# Nanobody changes against a DUF5615 domain-containing protein

The target is a DUF5615 domain-containing protein from Neopusillimonas, possibly a single domain of it. The binder is a nanobody.

Target sequence: MPEHKLFIDECLSPKLVQHAIKAGFYHTTCVRDRGLSGISDAKLAQLLAKENYILITHNSIDFRGHPPGSGGLYKHLAIHSGLICLNSELTISRAIMTELFSAALNKLIELPDLINHAMEVTLKADHTIEIMIYELSSHSDF

Starting nanobody: QVQLVESGGGLVQAEGSLRLSCLVSGDILRYYSVGWYRQAPGKQREFVARINFEDYTFYADSVRGRFTISKDNSKKTLYLQMGSLQPEDTAVYYCRLNDYRGYWGQGTQVTVSS

Modelled complex:
């Protein structure tokens, strides 16, 4: 099984760190656990790319733009270990974010890596979960 | 692999009650969100209810207050208690694992006579 290093953004519950560890992602951490309080998104993106962490967030626009993939900090990285964006067409809640996080982990187990890709995990209005994976890097346009 | 087997469907009078069961393989209920969908003749499959692995529940507006979703992890069974049934609830009811792959059971028929 590929070893994936996960970094959970401050916008998500820190309880997700333990959830991921119990699911076998033993290198999971977050801003608080790394003592990185106050780090800018730009510095965070560069640090995570250097340390080979997959970023997981629900506040995704700064990292991958709007519409998804059109810009953001990750579009300017030549190489990174991946970005996972949790999205909902319904009202956002902690329970929904936890469900989307779990679905992302279940998909990630199937992948060797997420290098230079973004994964969009979306709760649709019909309560189904959709996953889309696409290239996102300074090379993704050609 | 993933198996979901529904049971408990049948014919029931309007205003009656019925309880559906879904037997699931493995430890699915401990780690995944699961739910119920239904499809009436000539209509698209629609969401009914789901329960996540932290026991939070979600209901379609059309069934809120009449239907109750629950699970028993030790029996590996998902339940749907349906009350105040109306002819519009007539459908095939499907158990579904709510992950990106969307595993479906084979369905159980519920028919509500007027």
């Amino acid at each position: 099984m590929p070893e994936h290093k996960l970094f959970i953004d401050e916008c998500l519950s820190p309880k997700l760190v333990q959830h991921a560890i119990k699911a076998g992602f033993y290198h999971t951490t977050c801003v608080r656990d790394r003592g990185l309080s106050g780090i800018s998104d730009a510095k965070l993106a560069q640090l995570l790319a250097k340390e080979n962490y997959i970023l997981i967030t629900h506040n995704s626009i700064d990292f991958r733009g709007h519409p998804p993939g059109s810009g953001g900090l990750y579009k300017h990285l030549a190489i990174h270990s991946g970005l996972i964006c949790l999205n909902s067409e319904l009202t956002i809640s902690r329970a929904i974010m936890t469900e989307l996080f779990s679905a992302a982990l279940n998909k990630l187990i199937e992948l060797p890596d997420l290098i230079n890709h973004a994964m969009e995990v979306t709760l649709k209005a019909d309560h189904t979960i959709e996953i889309m994976i696409y290239e996102l890097s300074s090379h993704s346009d050609f | 692999q993933v198996q979901l087997v529904e049971s408990g469907g049948g014919l029931v009078q309007a205003e009656g009650s019925l309880r559906l069961s879904c037997l699931v393989s493995g430890d699915i209920l401990r780690y995944y969100s699961v739910g119920w969908y239904r499809q009436a003749p000539g209509k698209q499959r629609e969401f009914v209810a789901r329960i996540n692995f932290e026991d939070y529940t979600f209901y379609a507006d059309s069934v809120r207050g009449r239907f109750t979703i629950s699970k028993d992890n030790s029996k590996k069974t998902l339940y749907l208690q349906m009350g105040s049934l109306q002819p519009e609830d007539t459908a095939v009811y499907y158990c579904r694992l709510n992950d990106y792959r969307g595993y479906w059971g084979q369905g159980t028929q519920v028919t509500v006579s007027s």

The site combines a helical surface, including target Ala95 to Glu110, with strands and a loop spanning target Leu123 to Ile133. Numbering is sequential along each chain, not by an antibody scheme.

All structures and outcomes here are computed, with nothing measured in a lab. Each step changes the baseline, the best nanobody so far.

## Step 1: Arg50Ser

Arg50 in CDR2 forms a salt bridge with target Glu99 and a hydrogen bond with target His127. What happens with serine here?

Result: Predicted binding is much weaker, and the nanobody has no reliable placement. Short, neutral serine probably cannot replace arginine's link between helix and strand.

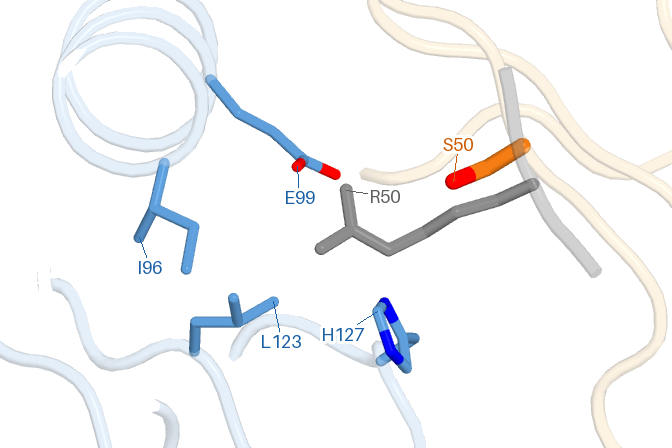
Arg50Ser near target Glu99 and His127, with the old side chain gray, the new one orange and target residues blue. Throughout, dashed lines are the polar contacts of just the one model drawn; the discussion ignores those that don't recur across predictions.

## Step 2: Arg50Tyr + Phe53Tyr

Arg50 bridges target Glu99 and His127, while Phe53, also in CDR2, rests against target His19, Thr98 and Ser102. How does tyrosine fare at both?

Result: Computed binding goes down sharply, leaving the pose uncertain. Losing the salt bridge could explain this, though the added hydroxyl at 53 is not tested separately.

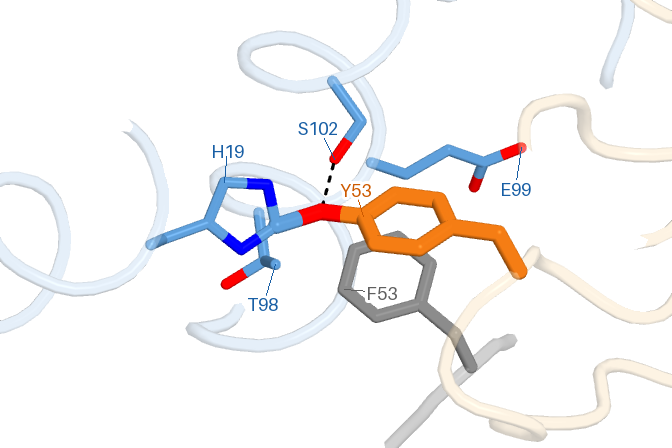
Phe53Tyr with target His19, Thr98, Glu99 and Ser102.

## Step 3: Tyr32Leu + Asn52Met

Tyr32 in CDR1 touches target Asn106, and Asn52 in CDR2 touches target Glu99. What do aliphatic replacements do?

Result: Predicted binding is about the same. Leu32 has no lasting target contact, while Met52 reaches target Thr98 as well as Glu99. Binder Phe53 loses target Thr98 and Ser102, so gains and losses may cancel.

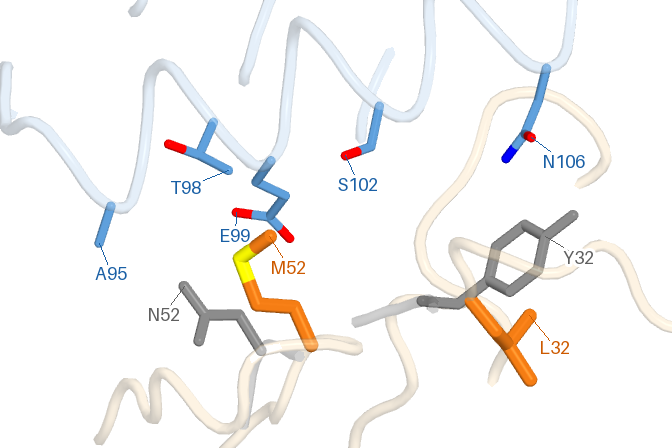
Asn52Met and Tyr32Leu with target Thr98, Glu99 and Asn106.

## Step 4: Val34Ile + Glu54Asp + Asp99Asn

Val34 in CDR1 makes no consistent contact, Glu54 in CDR2 grazes target Thr98, and Asp99 in CDR3 grazes target Ile129. What follows from these conservative swaps?

Result: The combination is expected to reduce affinity. The new residues remain just as peripheral, and binder Asn98 even gains contacts with target Thr128 and Ile129. The contacts do not explain the decline.

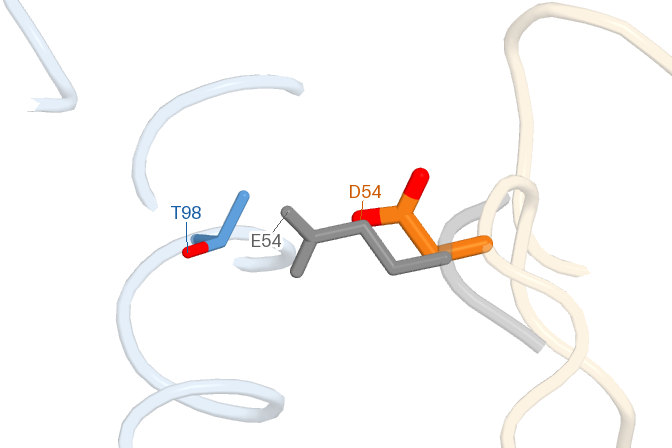
Glu54Asp beside target Thr98.

## Step 5: Tyr56Arg

Tyr56 in CDR2 lies against target Ala95. How does arginine compare?

Result: This variant is expected to be a weaker binder, and its position on the target is unclear. A long, positively charged side chain may be a poor partner for alanine's small nonpolar surface.

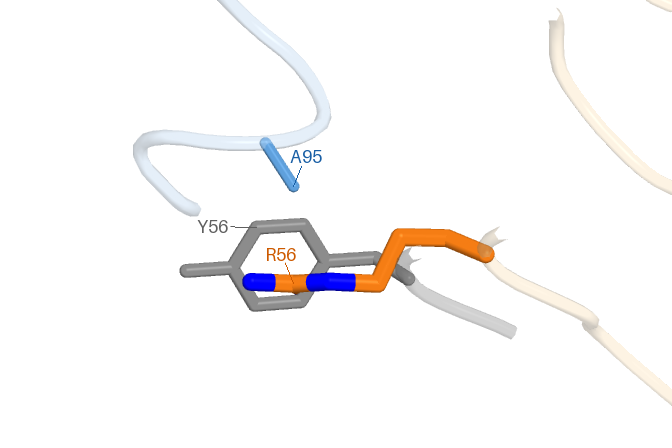
Tyr56Arg beside target Ala95.

## Step 6: Asn98Tyr

Asn98 in CDR3 hydrogen-bonds to the backbone of target His127. What is the effect of an aromatic ring here?

Result: Computed binding goes down steeply, and no dependable pose emerges. Tyrosine probably crowds the target strand while removing an amide suited to bonding with its backbone.

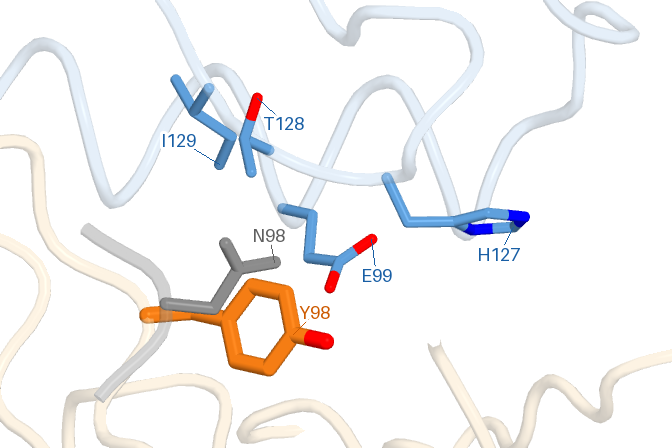
Asn98Tyr with target His127, Thr128 and Ile129.

## Step 7: Asn52Thr

Asn52 sits against target Glu99. What does a shorter, branched side chain do?

Result: The change is expected to enhance affinity, and it joins the baseline. Thr52 still touches target Glu99. Binder Arg50 now reaches target Leu123, and binder Asn98 bonds to the backbone of target Ile129. Threonine may help indirectly, by letting the loops settle against the strands.

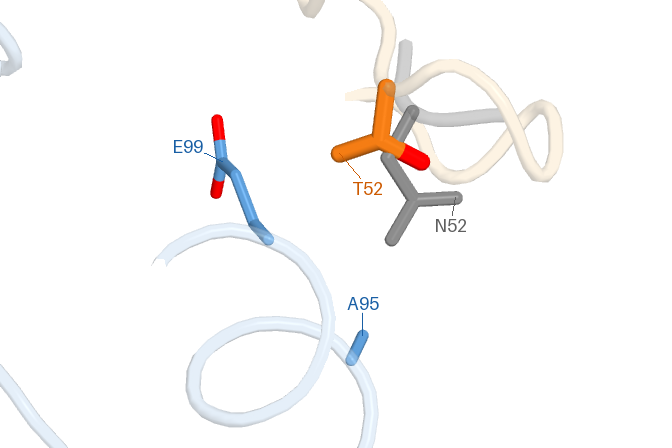
Asn52Thr with target Ala95 and Glu99.

## Step 8: Ser33Pro + Phe58Trp

Ser33 in CDR1 hydrogen-bonds to target Glu99, and Phe58 in CDR2 leans on target Ile96. How do proline and tryptophan fare?

Result: Predicted binding is far weaker. Pro33 touches target Glu99 without the hydrogen bond, Trp58 covers target Ala95 and Ile96, and binder Asn98 loses its bond to target Ile129. The missing serine hydroxyl is a plausible cause, but tryptophan's bulk could also contribute.

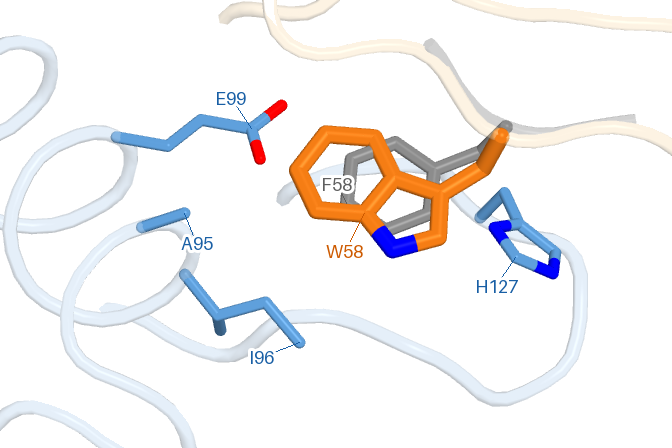
Phe58Trp with target Ala95, Ile96, Glu99 and His127.

## Step 9: Tyr32Trp + Phe53Gln

Tyr32 touches target Asn106, and Phe53 meets target His19, Thr98 and Ser102. What comes of enlarging one ring and replacing the other with an amide?

Result: The pair is expected to enhance affinity greatly and becomes the baseline. Trp32 spans target Ala103 and Asn106. Gln53 touches target Glu99 and Ser102 and hydrogen-bonds to the Glu99 backbone. Binder Asn98 pairs backbone to backbone with target Ile129, though it and binder Tyr37 lose their bonds to target His127. Broader helix coverage and glutamine's new bond may both help, but their shares are unknown.

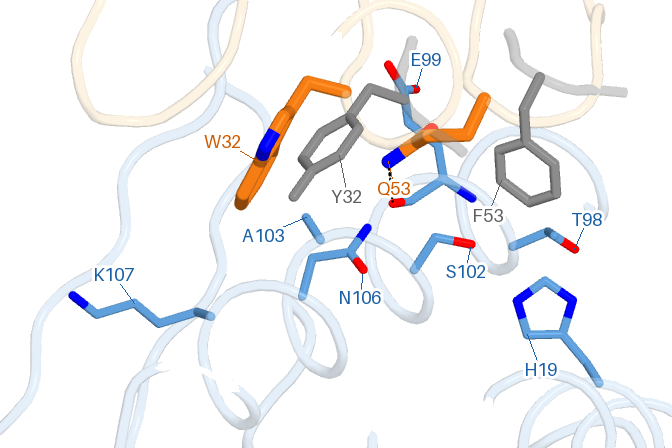
Phe53Gln and Tyr32Trp with target Glu99, Ser102, Ala103 and Asn106.

## Step 10: Asn98Val

Asn98 now shares a backbone hydrogen bond with target Ile129. What happens when its side chain becomes nonpolar?

Result: Computed binding goes down. Val98 keeps the backbone bond and touches target Thr128 and Ile129, but binder Tyr31 and Trp32 lose target Asn106 and Ala103, respectively. Branched valine may seat the nanobody differently, at the expense of helix contacts.

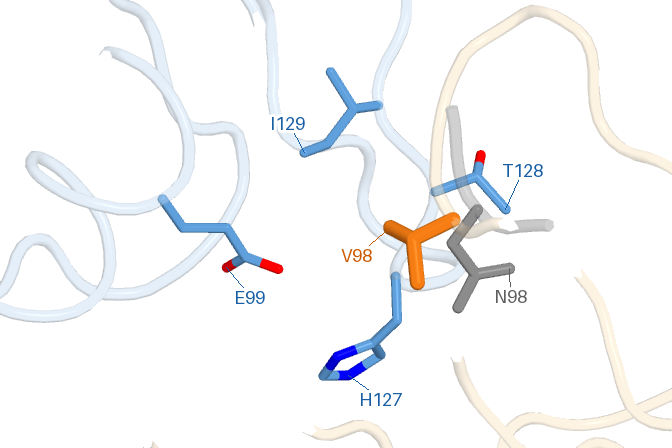
Asn98Val with target His127, Thr128 and Ile129.

## Step 11: Tyr56His + Tyr100Ala

Tyr56 touches target Ala95. Tyr100 in CDR3 hydrogen-bonds to target Lys107 and Glu110, contacts Glu130 and Ile131, and pairs with the Ile129 backbone. What does shrinking both do?

Result: Computed binding is essentially unchanged, so the baseline stays. His56 keeps target Ala95, while Ala100 retains only target Lys107. Framework Tyr37 gains bonds to the backbone of target His127 and Thr128, which may compensate. Tyr100 seems less important than its contacts suggest.

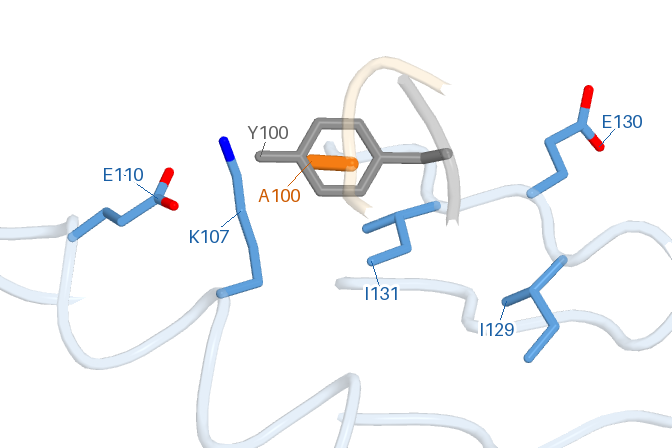
Tyr100Ala with target Lys107, Glu110, Ile129, Glu130 and Ile131.

## Step 12: Tyr31Phe + Tyr56Asp + Asp99Ser

Tyr31 in CDR1 touches target Asn106 and bonds to it through the binder backbone. Tyr56 meets target Ala95, and Asp99 grazes target Ile129. What follows from dropping a hydroxyl and relocating a negative charge?

Result: Predicted binding is stronger, and all three changes are carried forward. Phe31 and Asp56 preserve the old contacts, while Ser99 brushes target Ile129 and Ile131. Binder Tyr37 gains bonds to the backbone of target His127 and Thr128, although binder Arg50 and Asn98 lose some strand contacts. Removing a charge near the isoleucines may help, but no change is isolated.

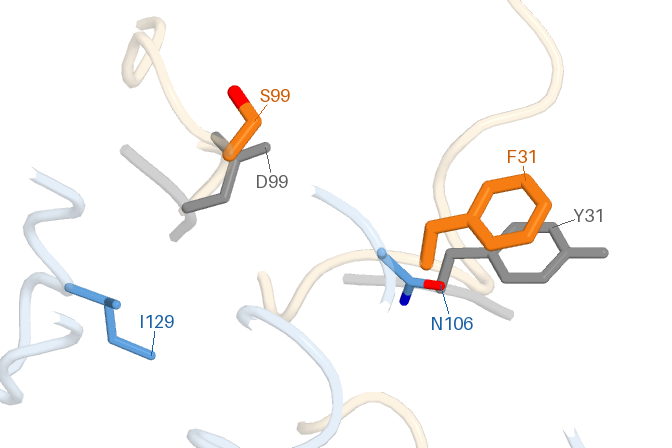
Tyr31Phe and Asp99Ser with target Asn106 and Ile129.

## Step 13: Phe58Asn

Phe58 rests on target Ile96. How does a small polar residue compare?

Result: This is expected to be a much weaker binder, with no trustworthy pose. Asparagine probably cannot replace the ring's hydrophobic contact with isoleucine.

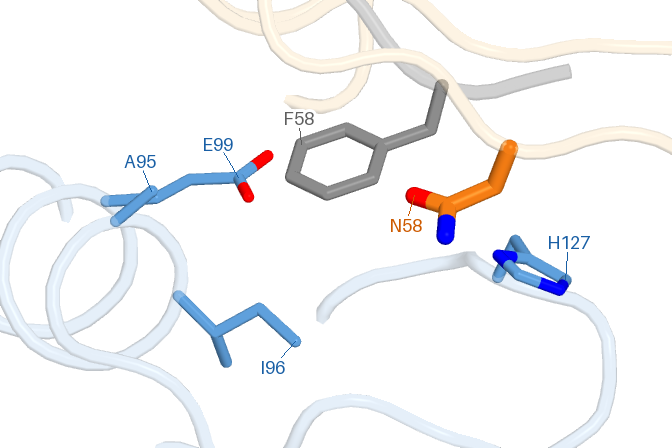
Phe58Asn with target Ala95, Ile96, Glu99 and His127.

## Step 14: Asn98Phe

Asn98 touches target Thr128 and Ile129 and bonds to the Ile129 backbone. What does phenylalanine do here?

Result: Predicted binding is far weaker, and the placement is uncertain. Tyrosine had a similar effect, suggesting that an aromatic ring is too bulky with or without a hydroxyl.

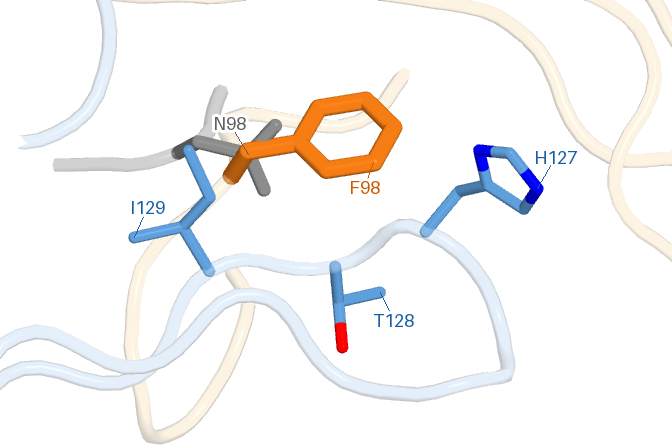
Asn98Phe, overlaid on the earlier design's pose, with target His127, Thr128 and Ile129.

## Step 15: Trp32Asp + Arg96Asn

Trp32 now covers target Ala103, Asn106, Lys107 and Ile131, while Arg96 in CDR3 lies against target Thr128. What happens with short polar replacements?

Result: Computed binding goes down heavily. Asp32 only skims target Asn106, and Asn96 hardly reaches target Thr128. Binder Gln53 also loses target Glu99 and Ser102. Removing tryptophan's broad surface may loosen the helix side, though either change could contribute.

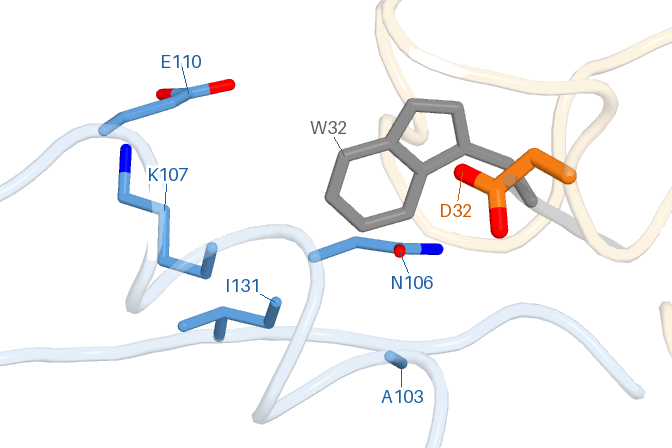
Trp32Asp with target Ala103, Asn106, Lys107 and Ile131.

## Step 16: Asp56Ile + Asn98Thr + Tyr100Leu

Asp56 touches target Ala95, Asn98 lies along target Thr128 and Ile129, and Tyr100 meets target Lys107, Ile131 and Ile133. How do branched side chains fare?

Result: The set is expected to reduce affinity substantially. Ile56 keeps target Ala95, Thr98 makes only a backbone bond with target Ile129, and Leu100 just grazes that residue. Since alanine at 100 was tolerated and valine at 98 was unfavorable, Thr98 is a reasonable but unconfirmed suspect.

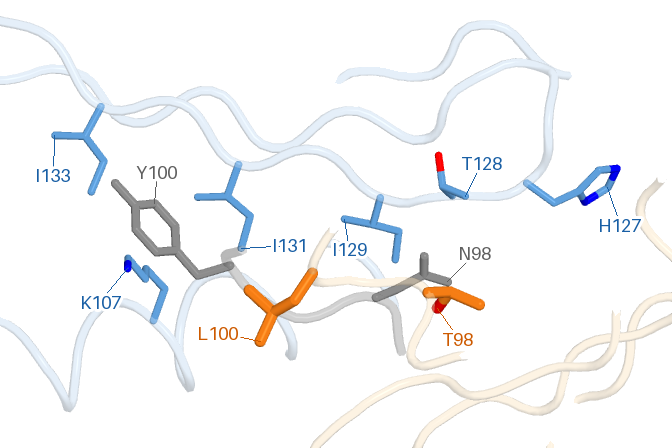
Asn98Thr and Tyr100Leu with target Lys107, Thr128, Ile129, Ile131 and Ile133.

## Step 17: Arg50Tyr + Thr52Pro

Arg50 bonds to target Glu99 and His127, and Thr52 touches target Glu99. What do tyrosine and proline do in this baseline?

Result: Predicted binding is much weaker, with no well-defined pose. The lost salt bridge again offers a likely reason, and proline may also distort CDR2.

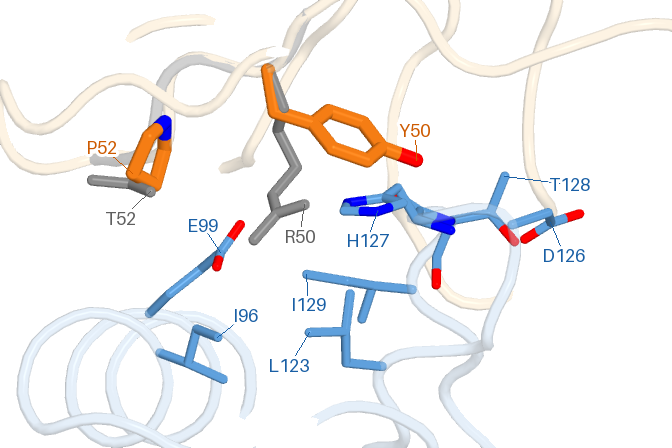
Arg50Tyr and Thr52Pro, overlaid on the earlier design's pose, with target Glu99, Leu123 and His127.

## The best design

The best design comes from step 12 and carries Tyr31Phe + Tyr32Trp + Asn52Thr + Phe53Gln + Tyr56Asp + Asp99Ser. It is expected to be a much stronger binder than the starting nanobody, and its interface is modelled with confidence.

Final nanobody: QVQLVESGGGLVQAEGSLRLSCLVSGDILRFWSVGWYRQAPGKQREFVARITQEDDTFYADSVRGRFTISKDNSKKTLYLQMGSLQPEDTAVYYCRLNSYRGYWGQGTQVTVSS

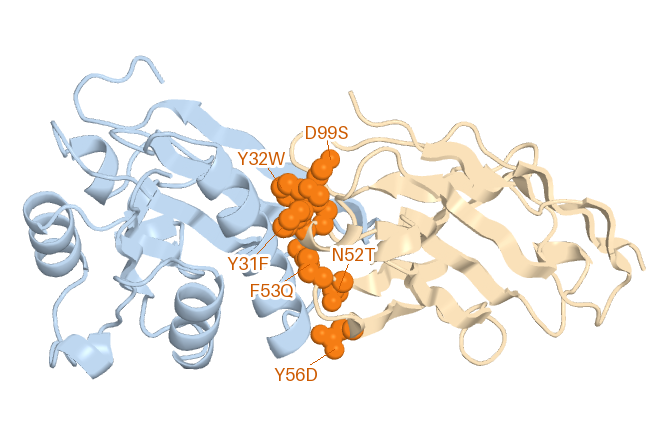
The whole final complex, with the target pale blue, the binder pale orange and side chains that differ from the start as orange spheres.

## What this target wants from a binder

The predictions favor polar partners around target Glu99: binder Arg50 for the salt bridge, Ser33 for a side-chain hydrogen bond and Gln53 for the backbone, with compact Thr52 alongside. They also favor aromatic cover on the helical surface, with binder Phe58 on target Ile96 and Trp32 across target Ala103, Asn106 and Lys107. The evidence for Ser33, Gln53 and Trp32 comes only from combined changes.

Along the target backbone from Asp126 to Ile129, the preferred model uses hydrogen bonds from binder Tyr37 and Asn98. Position 98 appears to need a small polar side chain, and asparagine outperforms every replacement tried. Binder positions 56 and 100 look more tolerant.

The predictions argue against replacing Arg50, putting a ring or branched residue at 98, making 58 small and polar, or placing arginine at 56.